# Designing a minibinder against a GrpB family protein

The target is a GrpB family protein from Actinomycetes.

Target sequence: MNAARVQLGVWVPAPVEVVAADPAWPQWYAAARDRVFAALGERVLAIEHVGSTSVPGLWAKPMIDVDLTVADSADEDAWLPDLGAAGFVLRVREPDWEEHRCLRGLEPTTNLHVFSPGAREPQRHRMFRDWLRTHPEDRDRYAEVKREVAARGFTDAMRYNNEKAWFVYDLYEQVFAGDPEHEHDPHPRPLA

Starting binder: QSEEEYEDISFVIDNIIEYLTFSPSKITEFALSNGKWIPVDLEKIETIEDIEKVLKAVKEMLK

In silico complex, binder last:
Amino acid sequence: MNAARVQLGVWVPAPVEVVAADPAWPQWYAAARDRVFAALGERVLAIEHVGSTSVPGLWAKPMIDVDLTVADSADEDAWLPDLGAAGFVLRVREPDWEEHRCLRGLEPTTNLHVFSPGAREPQRHRMFRDWLRTHPEDRDRYAEVKREVAARGFTDAMRYNNEKAWFVYDLYEQVFAGDPEHEHDPHPRPLA
Amino acid sequence: QSEEEYEDISFVIDNIIEYLTFSPSKITEFALSNGKWIPVDLEKIETIEDIEKVLKAVKEMLK
Repeated sequence: MNAARVQLGVWVPAPVEVVAADPAWPQWYAAARDRVFAALGERVLAIEHVGSTSVPGLWAKPMIDVDLTVADSADEDAWLPDLGAAGFVLRVREPDWEEHRCLRGLEPTTNLHVFSPGAREPQRHRMFRDWLRTHPEDRDRYAEVKREVAARGFTDAMRYNNEKAWFVYDLYEQVFAGDPEHEHDPHPRPLA
Repeated sequence: QSEEEYEDISFVIDNIIEYLTFSPSKITEFALSNGKWIPVDLEKIETIEDIEKVLKAVKEMLK
């Protein structure tokens, strides 16, 4: 049930739960991938499973993250109507972050990230995924952090658990140490 | 409208929490379930009051 915090003065829903890894998640990805291919055909330049559900054994929110590369993500007219007809709804634009777009799909719940060729974020997504796939200790600690944040209720999550936030910061610095163009700044942001 | 409000508030909150704890982001607006776009600059969220303003704005735009 939702956990409205009195201090906020606004009703808020409970966060989506982090659950044990589901062996069906690769099939959820395949279904989303097939739907994208059916909608776009040859306009799909690359597509891959990323995010927590792409890492075997990793506790995660049951949401598939998919990176899609099209010729020009900023040219929404070239791809958005057909993805819309396939049931993906545009929810996010980041013009100042590699012209990233994010669409939400359902059945399965999908975050479809749209980029242009040469974008760095899909490379960073692969590096993070591959690190967790090969470092089960970091995988399990990352899952613990996510579960504790999800369990804390809205206000506690907002204040940063400083120890847990620094763990994620250090993990990103380890993962991206091999990226010569690393510009990631994942500093924890305390709330007043 | 309460199911749509729940989904939109949940989506916005999840992005705020991910930004504050895990991921940098340049998001400055979200699309709500009714097709309207709401400006939310995650880099400017510094206090609980900032978050309350965002959530109230989401609810107002869903009316």

All structures and binding effects here are computed estimates that only experiments could confirm.

## Step 1: T21V + E46K

Binder T21 grazes target V168, and E46 shares a backbone hydrogen bond with target A192. After T21V + E46K, how does the binder compare with the starting design, our template? It is predicted to bind worse. No reliable pose emerges, leaving the cause open.

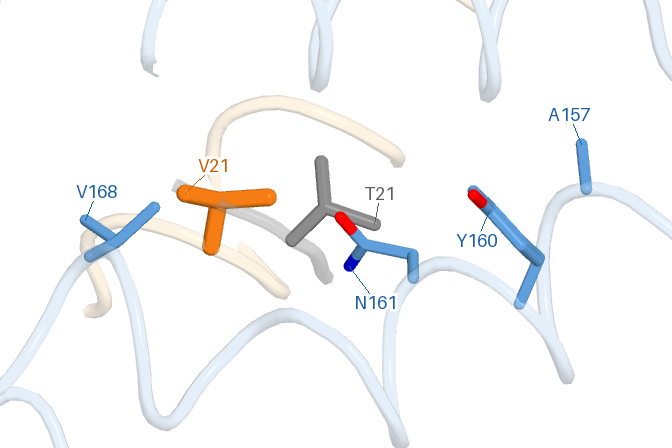
T21V near target N161 and V168, with the old side chain gray, the new orange and target residues blue. The close-ups each come from a single predicted structure, whose polar contacts are dashed; a bond that most other predictions lack is treated as absent in the text.

## Step 2: I45M + I51T

Binder I45 brushes target R189 and L191, while I51 rests against target F154 and M158. Does I45M + I51T weaken binding? Yes, greatly, by prediction. The pose is uncertain, but polar threonine may suit that hydrophobic patch poorly.

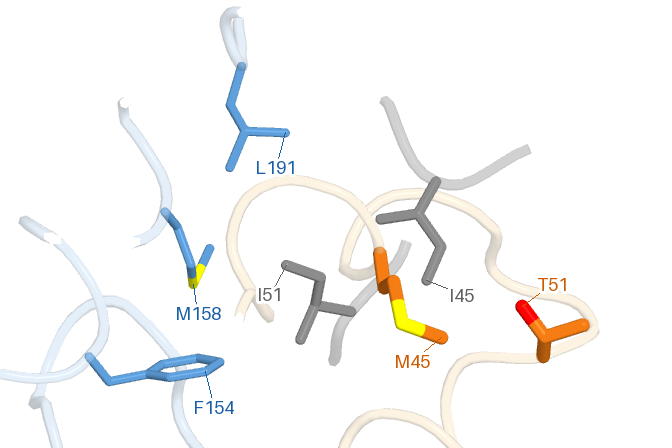
I51T and I45M, overlaid on the template's pose, near target F154, M158 and L191.

## Step 3: Q1M + K56V

Binder Q1 has no lasting contact, and K56 skims target V10. How does Q1M + K56V measure up? It is predicted to far outperform the template, and replaces it. Binder M1 lies against target W11, while V56 holds no steady contact. Methionine covering an aromatic ring plausibly helps, though contacts also shift elsewhere.

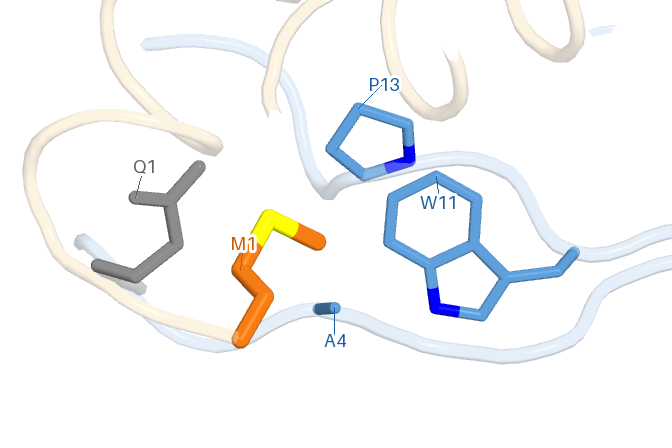
Q1M near target W11 and P13, with the old binder overlaid on the new pose.

## Step 4: E7R + I45Q + K59G

Binder E7 forms a salt bridge with target R104, I45 grazes target L191, and K59 leans on target W11. Would E7R + I45Q + K59G bind more weakly or more strongly? Far more weakly, the prediction says, with no trustworthy pose. Arginine might repel target R104, and glycine might loosen the second helix.

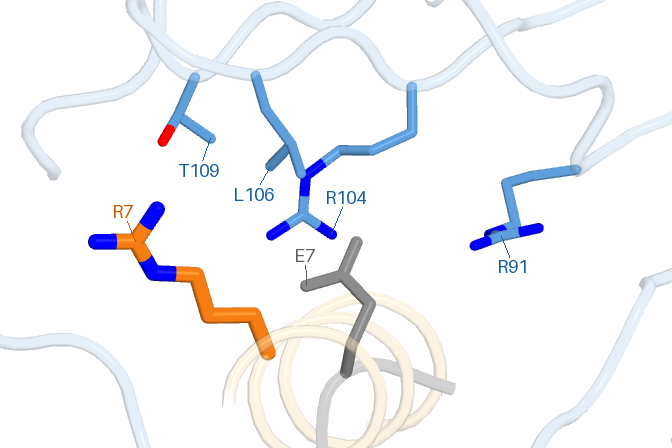
E7R near target R91 and R104.

## Step 5: Y6S + W37Q

Binder Y6 touches target P13 and hydrogen-bonds to A14's backbone; binder W37 covers target L90, R91 and R93. What is Y6S + W37Q likely to do to binding? Diminish it sharply, in the model. No dependable pose results, but smaller polar residues probably cannot replace these broad rings.

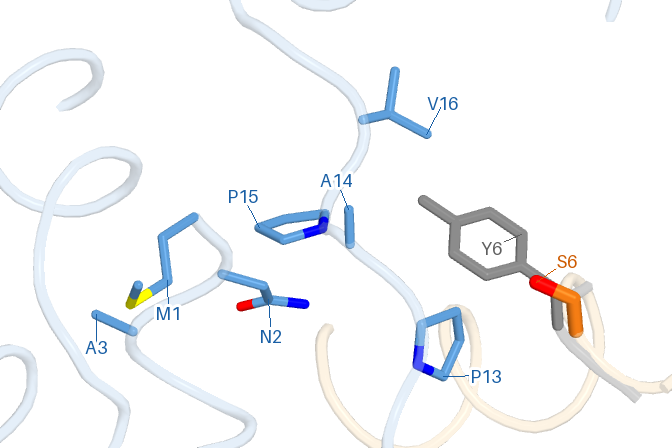
Y6S near target P13 and A14.

## Step 6: L20Q + K26Y + L32E + T47L

Binder L20 meets target R189 and L191, and K26 meets target E94 and W97. Binder L32 and T47 skim target R91 and L191/A192, respectively. With L20Q + K26Y + L32E + T47L, would the binder hold more firmly? No, its predicted grip is far looser. Without a credible pose, the cause stays unclear.

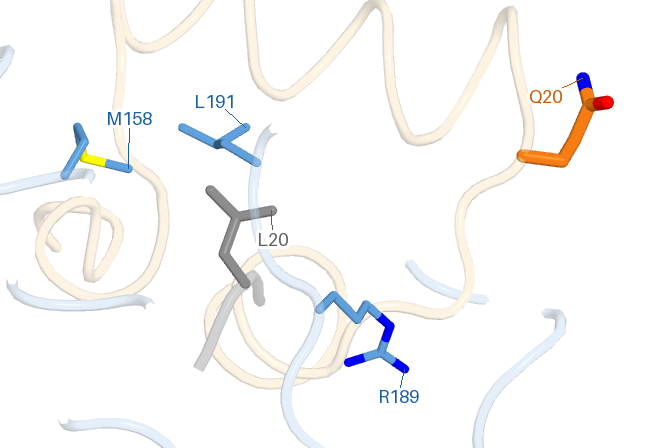
L20Q, overlaid on the template's pose, near target M158, R189 and L191.

## Step 7: M1P + Y6D + F11D + P24M

Binder M1, Y6, F11 and P24 touch target W11, P13, R91/V92/R104 and W97/P186, respectively. How does M1P + Y6D + F11D + P24M compare with the template? Predicted binding is much worse, and the pose unresolved. Trading two aromatic rings for charges probably sacrifices packing.

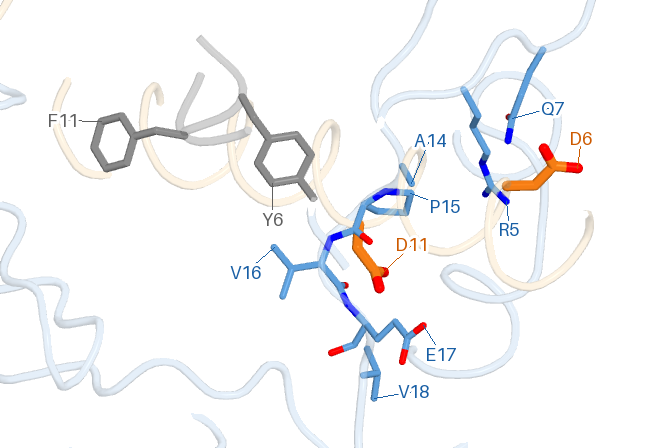
Y6D and F11D, overlaid on the template's pose, with target A14, P15 and V16.

## Step 8: S10K + T21I + E46K + T47S

Binder S10 lacks steady contacts, while T21 now hydrogen-bonds to target N161 and touches A165 and V168. Binder E46 and T47 lie by target A192. Does S10K + T21I + E46K + T47S weaken binding? No, it is predicted to strengthen it, giving a new template.

Binder I21 nestles against target N161, K164 and A165; the other new residues make only glancing contacts. Isoleucine may fill this helical surface better, though no substitution is isolated. The gain comes despite lost salt bridges to target R104 and K61.

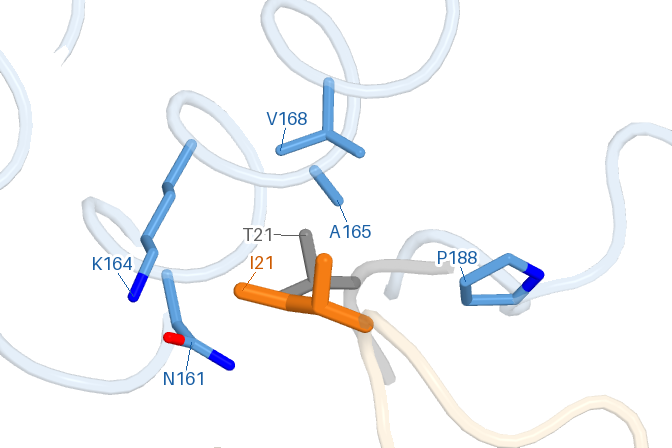
T21I near target N161, K164, A165 and V168.

## Step 9: D14E + I17L + I48E

In the binder's first helix, D14 has no steady partner and I17's backbone bonds to target N161. In the second, I48 touches target F154, T155 and M158. How does D14E + I17L + I48E fare? It is predicted to outperform the template, and is carried forward.

Binder E14 reaches target K61 for a salt bridge and hydrogen-bonds to V16's backbone. Binder L17 adds packing against target F154 and A157. Binder E48 bonds to the backbone of target A157 and M158, perhaps offsetting repulsion from nearby D156. Any of these could contribute.

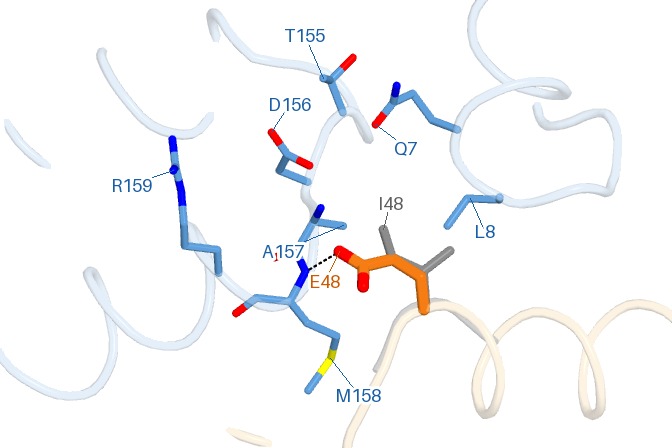
I48E near target D156, A157 and M158.

## Step 10: S23T + F30Y

Binder S23 hydrogen-bonds to target E94 and R189, and F30 rests on target V92. Would S23T + F30Y bind more weakly or more strongly? Much more weakly, by prediction. The pose shifts: binder Y30 still meets target V92, but T23 loses both bonds. Its extra methyl may crowd the loop.

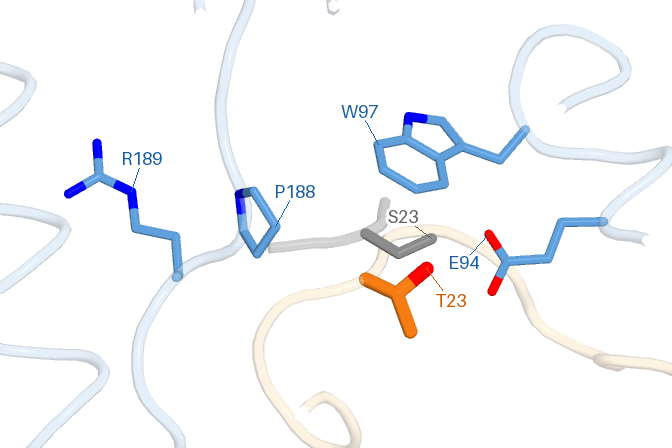
S23T near target E94, W97 and R189.

## Step 11: I13T + L20M

Binder I13 contacts target F154, and L20 now contacts target M158. What is I13T + L20M likely to do? Little to predicted binding, so the template stays. Both new residues keep those partners, and T13 adds target V12, suggesting some tolerance here.

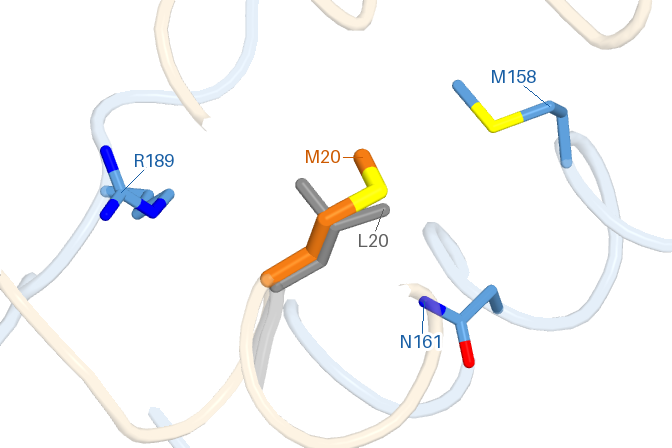
L20M near target M158, N161 and R189.

## Step 12: E14Y + I51L

Binder E14 bonds to target K61 and V16, while I51 touches target M158. Would E14Y + I51L hold more firmly? No, about as firmly in the model, and the template stands. Binder Y14 loses both bonds, while L51 adds target F154. Either that packing compensates, or the bonds matter little.

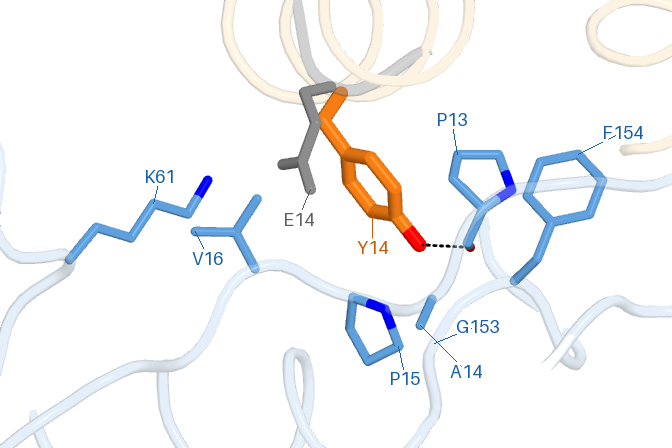
E14Y near target P15, V16, K61 and F154.

## Step 13: Y6F + I21T

Binder Y6 sits on target P13, and I21 spans target N161, K164, A165 and V168. How does Y6F + I21T compare with the template? It is predicted to bind worse. Binder F6 moves to target W11; T21 hydrogen-bonds to target N161 but loses K164 and V168. Together with steps 1 and 8, this hints that position 21 prefers isoleucine's bulk.

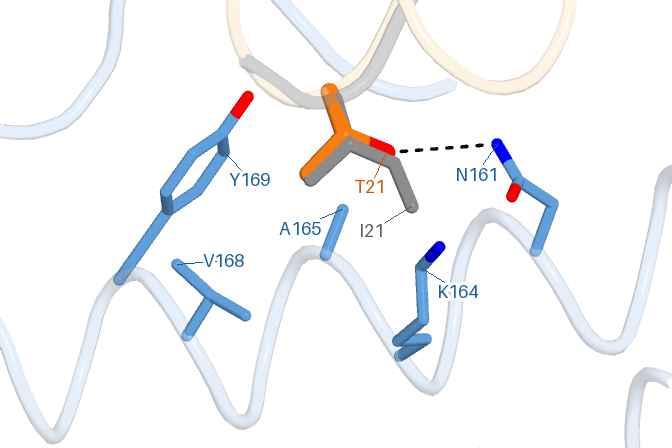
I21T near target N161, K164, A165 and V168.

## Step 14: E14D + S25K + I45S + E48Y

Binder E14 pairs with target K61, S25 touches target E94 and R189, and I45 and E48 meet target M158. Does E14D + S25K + I45S + E48Y weaken binding? Yes, the predicted loss is large. No convincing pose remains, but tyrosine may fit poorly where glutamate accepted backbone hydrogen bonds.

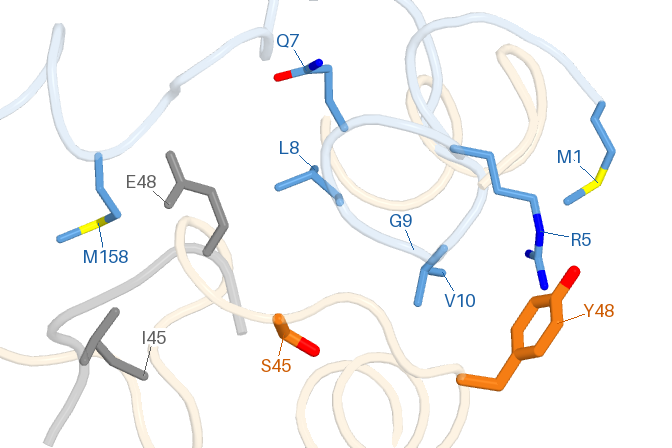
E48Y and I45S, overlaid on the template's pose, near target L8 and M158.

## Step 15: E18D + S25D

Binder E18 forms a salt bridge with target K164, and S25 lies against target E94. How does E18D + S25D fare? It is predicted to underperform the template. Binder D18 only grazes target K61 and K164, and D25 has no steady contact. Aspartate may be too short at 18 and repelled by target E94 at 25.

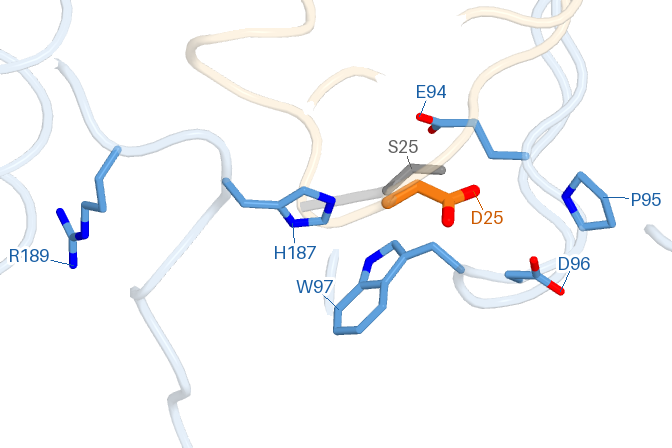
S25D near target E94, D96 and R189.

## What this target wants

The best design comes from step 9 and is predicted to bind far better than the start, with a confidently modelled interface.

Final binder: MSEEEYEDIKFVIENILEYLIFSPSKITEFALSNGKWIPVDLEKIKSEEDIEKVLVAVKEMLK

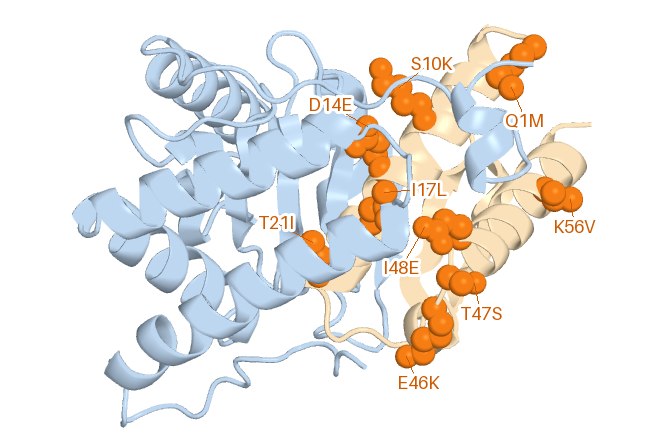
The final complex, target pale blue and binder pale orange, with side chains that differ from the start as orange spheres.

Substitutions always came in groups, so individual preferences are inferences. The predictions favor hydrophobic packing: binder M1 on target W11, L17 on target F154, I21 along target N161 to V168, and L20, I45 and I51 around target M158. They favor aromatic binder residues Y6, F11 and W37 against target P13 and the strand around R91.

Among polar binder residues, they favor E18 reaching target K164, E48 at the backbone of target A157 and M158, and small serines at 23 and 25 beside target E94. Binder E14 pairs with target K61 but appears replaceable. The predictions disfavor swapping the aromatics for small polar residues, shrinking position 21, and adding bulk or charge at those serines.